The target is a lasso peptide biosynthesis PqqD family chaperone from Oscillatoriales.

Target sequence: MITQQSVVTIAPDRLASELEGEMVVLDLKSGAYYGLNEVGTDIWKAIEEPKSVSEVIEIVVTKYDVEKEQCKQDTIALLQELEATGLIEVKDAAMA

Starting nanobody, numbered sequentially along the chain: EVQLVESGGGLVQAGGSLRLSCVASGIDELAPSMAWYRQPPGNERDWVATIGLAITAYADSVKGRFTVSRDNAKNTLYLQMNSLEPEDTATYYCWDDEREIWGQGTLVTVSS

All structures and binding effects here are model predictions, and experiments might show something different.

## Candidate 1: A54N

Problem: The binder's A54, in CDR2, makes only backbone hydrogen bonds, to target N37 and E81. Does A54N disrupt association?

Solution: No, predicted association is greatly promoted, and this becomes the baseline. N54 keeps those bonds, adds side-chain bonds to both partners and packs against target N37 and L78. Binder I55 gains target Y34 and L82, while binder L53 loses several contacts. The amide probably helps by bridging the target's loop and helix.

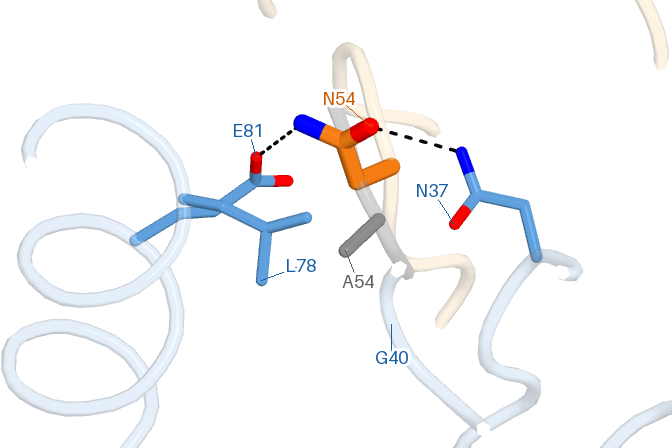
A54N beside target N37, L78 and E81, with the old side chain gray, the new one orange and target residues blue. The close-ups each come from a single predicted structure, whose polar contacts are dashed; a bond that most other predictions lack is treated as absent in the text.

## Candidate 2: L53G and N54Y

Problem: Binder L53 bonds to target E81 through its backbone, and N54 links target N37, L78 and E81. What is the binding outcome of L53G with N54Y?

Solution: A predicted reduction. Y54 lies against target A77, L78 and E81 but abandons N37. That loss may be responsible, although the glycine could also loosen the loop.

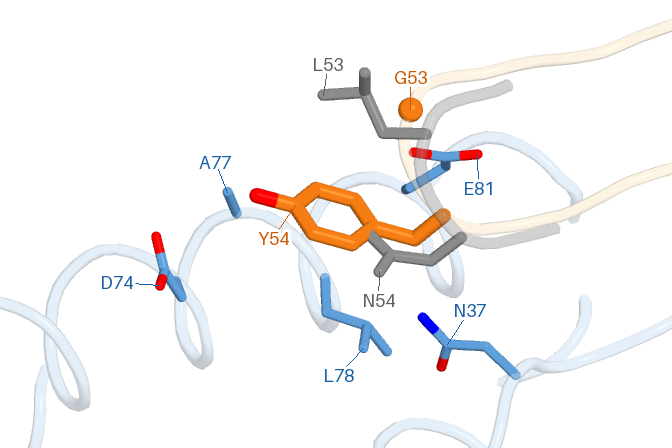
L53G and N54Y near target N37, A77, L78 and E81.

## Candidate 3: Y58W

Problem: Binder Y58 pairs backbones with Y33 on a target strand and rests against it. Does the Y58W variant bind more tightly than the baseline?

Solution: Yes, more tightly in the model, and the edit is kept. W58 retains the pairing and extends its contact to target Y34 and G35, while binder D60 shifts from target G31 to Y33. The broader ring likely covers backbone left exposed by the glycine.

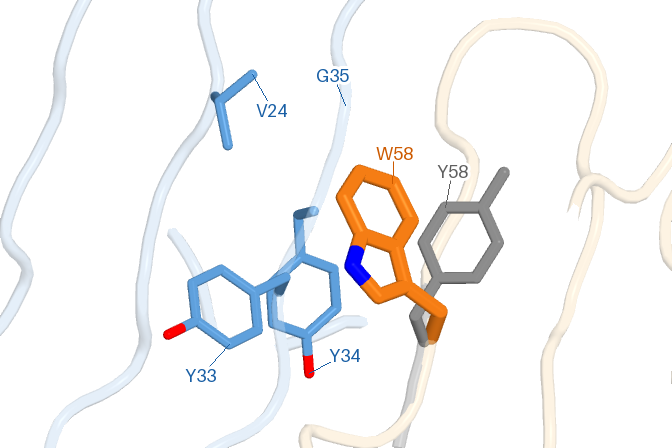
Y58W with target V24, Y33, Y34 and G35.

## Candidate 4: T56Y

Problem: Binder T56 shares a backbone hydrogen bond with target G35. Does T56Y disrupt association?

Solution: Yes, predicted association is disrupted. Y56 keeps the bond, packs against G35 and adds a hydrogen bond to target E22, so the contacts do not explain the decline. Threonine's preference for an extended backbone may matter more.

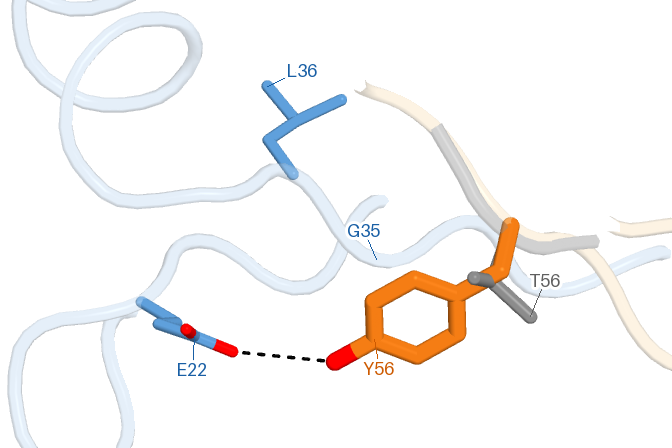
T56Y with target E22, G35 and L36.

## Candidate 5: G52M and L53N

Problem: In the binder's CDR2, G52 only grazes target E81, and L53 bonds to it through the backbone. What is the binding outcome of G52M with L53N?

Solution: A predicted improvement, and both edits join the baseline. M52 lies against E81 and T85 on the target helix, and N53 keeps the backbone bond, though binder N54 and I55 each lose a bond to E81. Added helix coverage is a plausible cause, but neither edit can be credited separately.

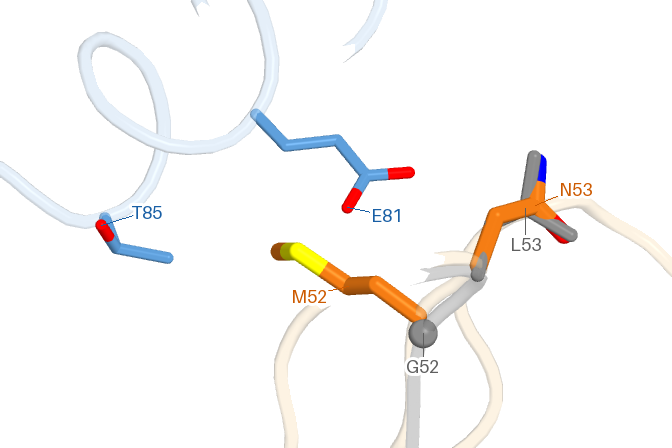
G52M and L53N beside target E81 and T85.

## Candidate 6: N53L and T56Y

Problem: Binder N53 and T56 make backbone bonds to target E81 and G35, respectively. Does the variant with N53L and T56Y bind more tightly than the baseline?

Solution: No, it is predicted to bind far less tightly. Both bonds survive and Y56 again reaches target E22, but binder N54 stops packing against target N37. T56Y probably contributes, given its earlier result, while the share due to N53L is unclear.

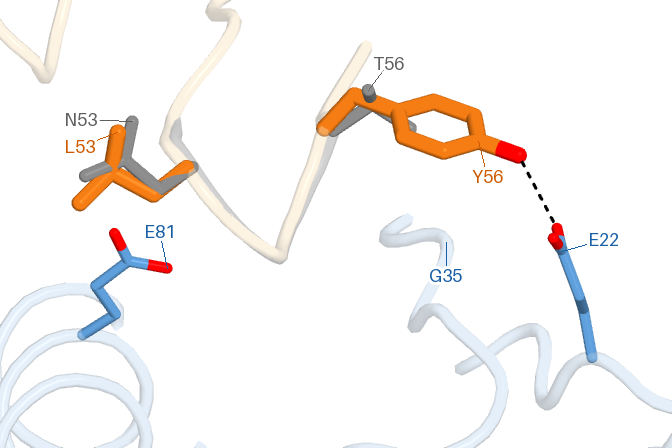
N53L and T56Y with target E22, G35 and E81.

## Candidate 7: W58Y

Problem: Binder W58 covers target Y33, Y34 and G35. Does W58Y disrupt association?

Solution: Yes, predicted association is severely disrupted. The model finds no reliable placement for the binder, so there are no new contacts to interpret. Tyrosine served in earlier designs, which suggests that the edited loop now depends more on the larger ring.

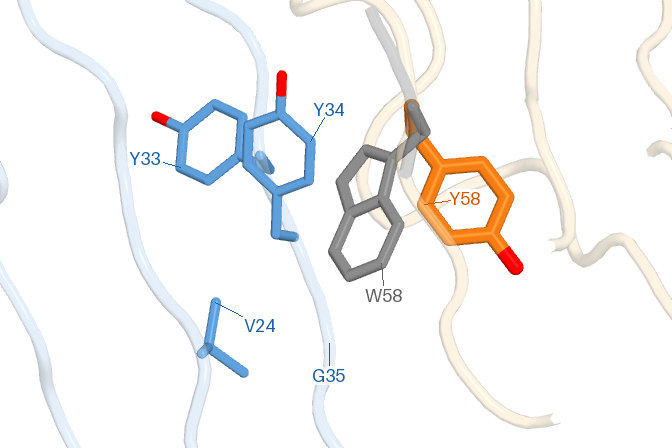
W58Y, laid onto the baseline's pose, with target V24, Y33, Y34 and G35.

## Candidate 8: M52R

Problem: Binder M52 rests on E81 and T85 of the target helix. What is the binding outcome of M52R?

Solution: A large predicted reduction, with no trustworthy bound arrangement. Arginine could in principle pair with E81, but this spot may suit an uncharged side chain lying along the helix.

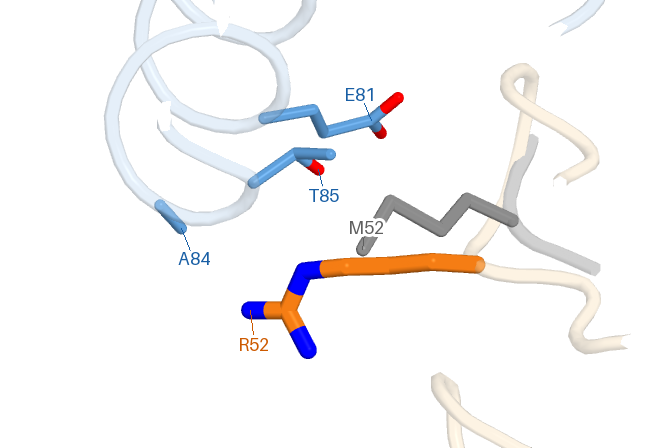
M52R near target E81, A84 and T85.

## Candidate 9: N53S and W58I

Problem: Binder N53 bonds to target E81 through its backbone, while W58 spans target Y33 to G35. Does the variant with N53S and W58I bind more tightly than the baseline?

Solution: No, far less tightly by prediction. Both positions keep their backbone bonds, but I58 loses all of the ring's packing, and binder K63 loses its hydrogen bond to target Y33. The uncovered strand is the likelier cause, though N53S may contribute.

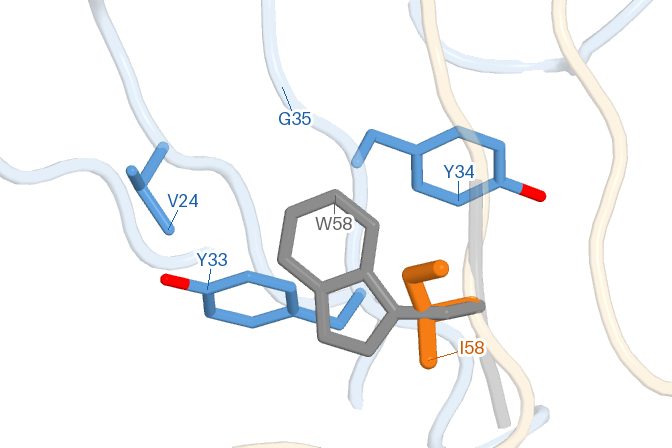
W58I with target V24, Y33, Y34 and G35.

## Candidate 10: M52D and N54T

Problem: Binder M52 contacts target E81 and T85, and N54 engages target N37, L78 and E81. Does M52D with N54T disrupt association?

Solution: Yes, computed association is strongly disrupted, and the binder's position becomes uncertain. Aspartate could repel target E81, and threonine lacks asparagine's amide, so either edit might be responsible.

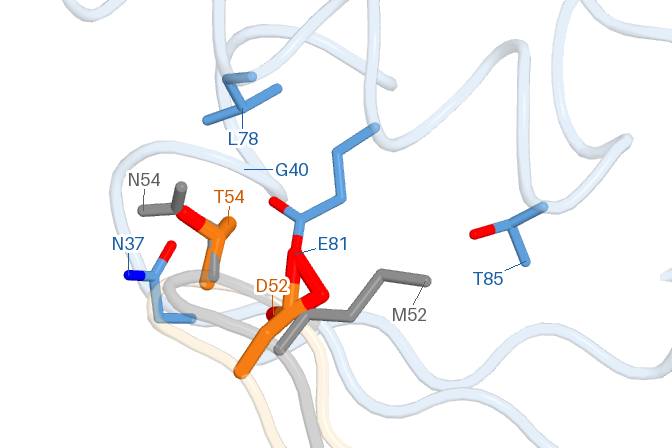
M52D and N54T near target N37, L78, E81 and T85.

## Candidate 11: N54T

Problem: Binder N54 bonds to target N37 through both backbone and side chain, and also contacts L78 and E81. What is the binding outcome of N54T alone?

Solution: A large predicted reduction. T54 preserves the packing and backbone bonds but trades the side-chain bond to N37 for one to E81. The N37 bond appears more valuable, and threonine's branching may also strain the loop.

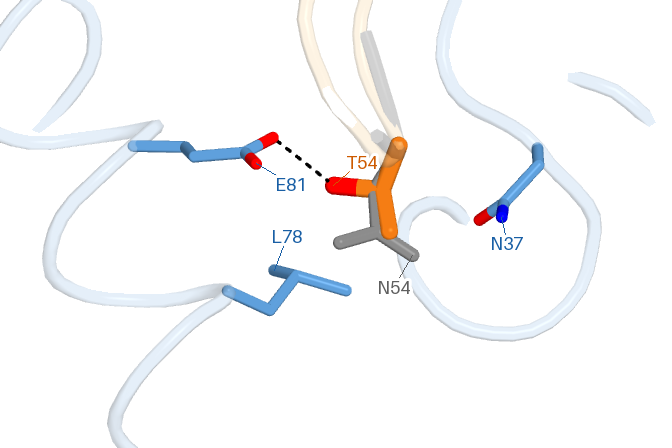
N54T with target N37, L78 and E81.

## Candidate 12: N54G and W58Y

Problem: Binder N54 sits against target N37 and L78, and W58 against target Y33 to G35. Does the variant with N54G and W58Y bind more tightly than the baseline?

Solution: No, its expected binding is much weaker, and no dependable pose emerges. W58Y alone has a similar effect, so this pair says little about the glycine.

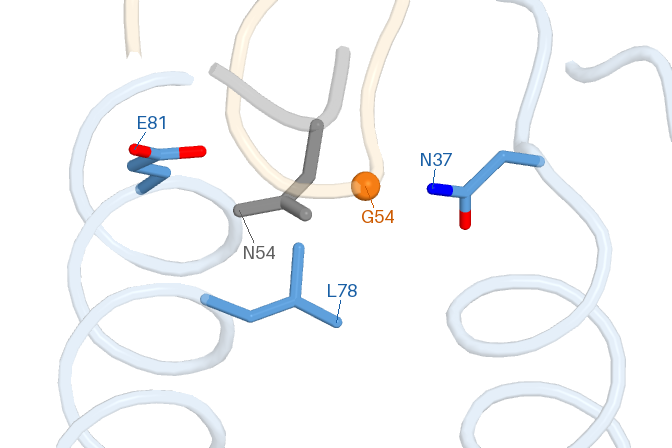
N54G near target N37, L78 and E81.

## Candidate 13: I55L

Problem: Binder I55 sits between the target's strand (Y34, L36) and helix (E81, L82). Does I55L disrupt association?

Solution: Yes, modelled association is disrupted. L55 keeps L36 and E81 but loses Y34 and L82. Binder N54 regains a bond to E81 but no longer packs against target N37. Since leucine and isoleucine are the same size, shape probably matters here.

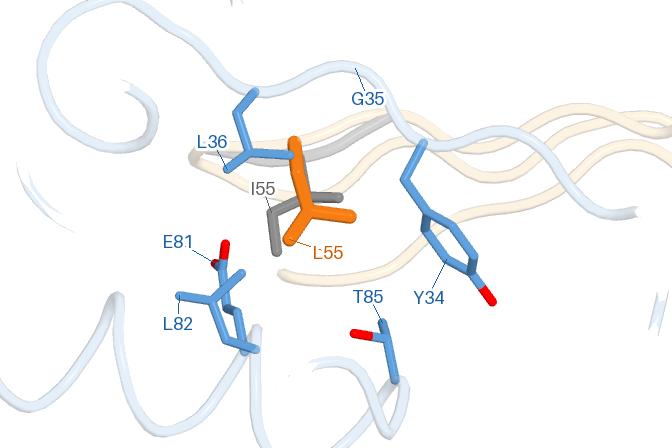
I55L among target Y34, L36, E81 and L82.

## Candidate 14: A57L

Problem: Binder A57, in CDR2, rests against target Y34. What is the binding outcome of A57L?

Solution: A large predicted reduction. L57 keeps Y34 and reaches target T85, and binder N54 gains contact with target E81. These gains do not account for the result, but the extra bulk may crowd the paired backbones.

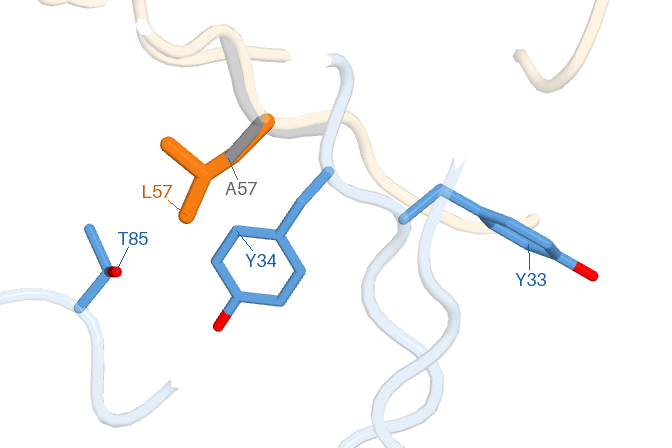
A57L with target Y33, Y34 and T85.

## Candidate 15: N54G

Problem: The side chain of binder N54 bonds to target N37 and packs against N37 and L78. Does the variant with only N54G bind more tightly than the baseline?

Solution: No, much less tightly in the prediction. G54 retains just the backbone bond to N37, and binder I55 picks up target L78. Losing the amide and adding flexibility probably both weaken this anchor.

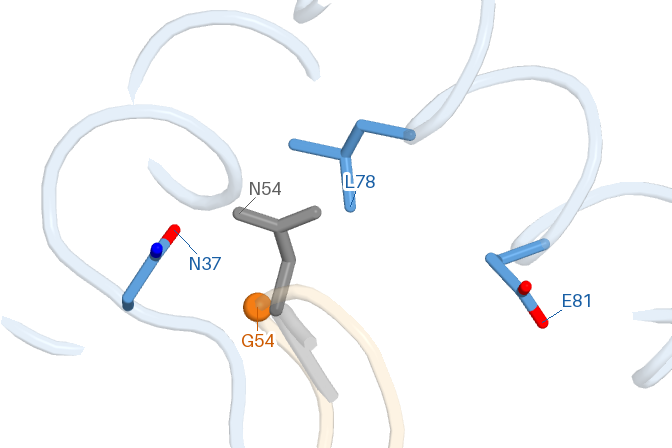
N54G with target N37, L78 and E81.

## Candidate 16: A57E

Problem: The methyl group of binder A57 meets target Y34. Does A57E disrupt association?

Solution: Yes, predicted association is heavily disrupted. E57 hydrogen-bonds to Y34 and touches target A32, while the binder's framework residue W47 loses A32. With leucine also faring poorly, limited room is a likely explanation, and partly burying a charge may add to the cost.

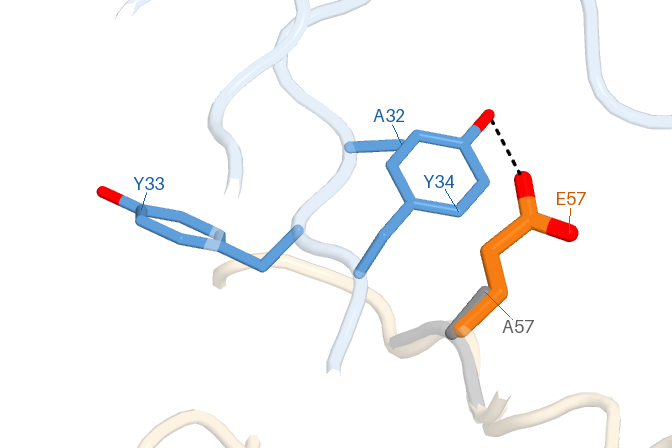
A57E with target A32, Y33 and Y34.

## Candidate 17: I55M

Problem: Binder I55 packs against target Y34, L36, E81 and L82. What is the binding outcome of I55M?

Solution: A predicted reduction. M55 reaches further, to target T85 and L87, but gives up Y34. Binder M52 and N54 also lose their packing on target E81 and N37, respectively. As with leucine, the lost Y34 and N37 contacts suggest that isoleucine's shape seats the loop better.

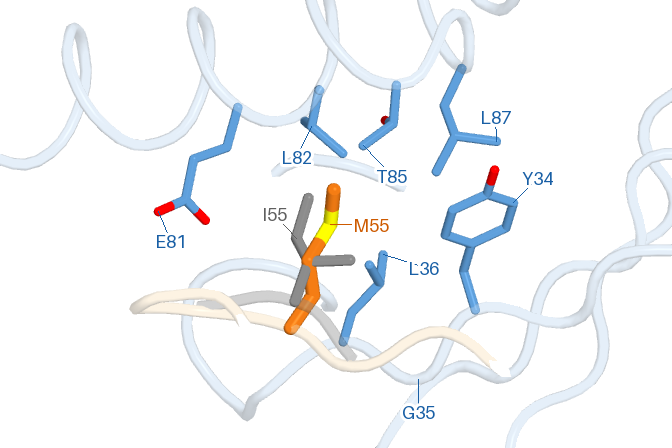
I55M among target Y34, L36, L82, T85 and L87.

## The best design and what the target favors

Candidate 5 is the best overall. It carries G52M, L53N, A54N and Y58W, has a confidently modelled interface and is predicted to bind far better than the start.

Final sequence: EVQLVESGGGLVQAGGSLRLSCVASGIDELAPSMAWYRQPPGNERDWVATIMNNITAWADSVKGRFTVSRDNAKNTLYLQMNSLEPEDTATYYCWDDEREIWGQGTLVTVSS

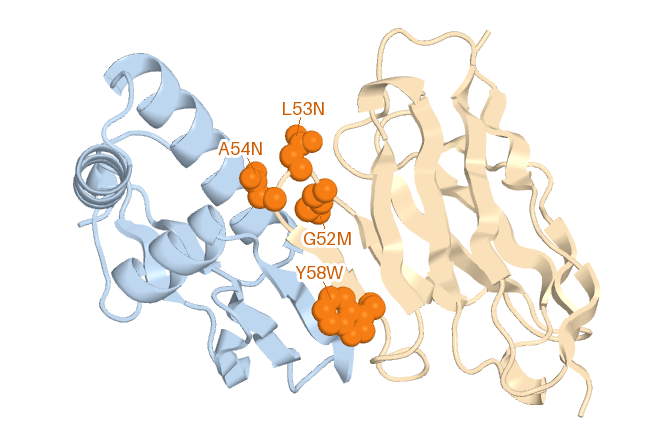
The final complex, with the target pale blue, the binder pale orange and side chains that differ from the start as orange spheres.

The predictions favor a CDR2 that pairs its backbone with target Y33, G35 and N37 while leaning on the helix around target E81. Three binder side chains stand out: asparagine at 54 to bond with target N37, isoleucine at 55 to fit between strand and helix, and tryptophan at 58 to cover target Y33 to G35.

Around these, the predictions favor uncharged methionine at binder position 52, threonine at 56 and a small alanine at 57. Position 53 makes contact through its backbone, and the value of its asparagine is unresolved. Binder framework residues add support, with W47 on target A32, and D60 and K63 on target Y33.

The modelled results argue against charge at binder position 52, replacing the amide at 54, reshaping 55, adding bulk at 56 or 57, and shrinking the ring at 58. Extra contacts often accompany weaker predicted binding, so the predictions favor preserving this fit over reaching for more target residues.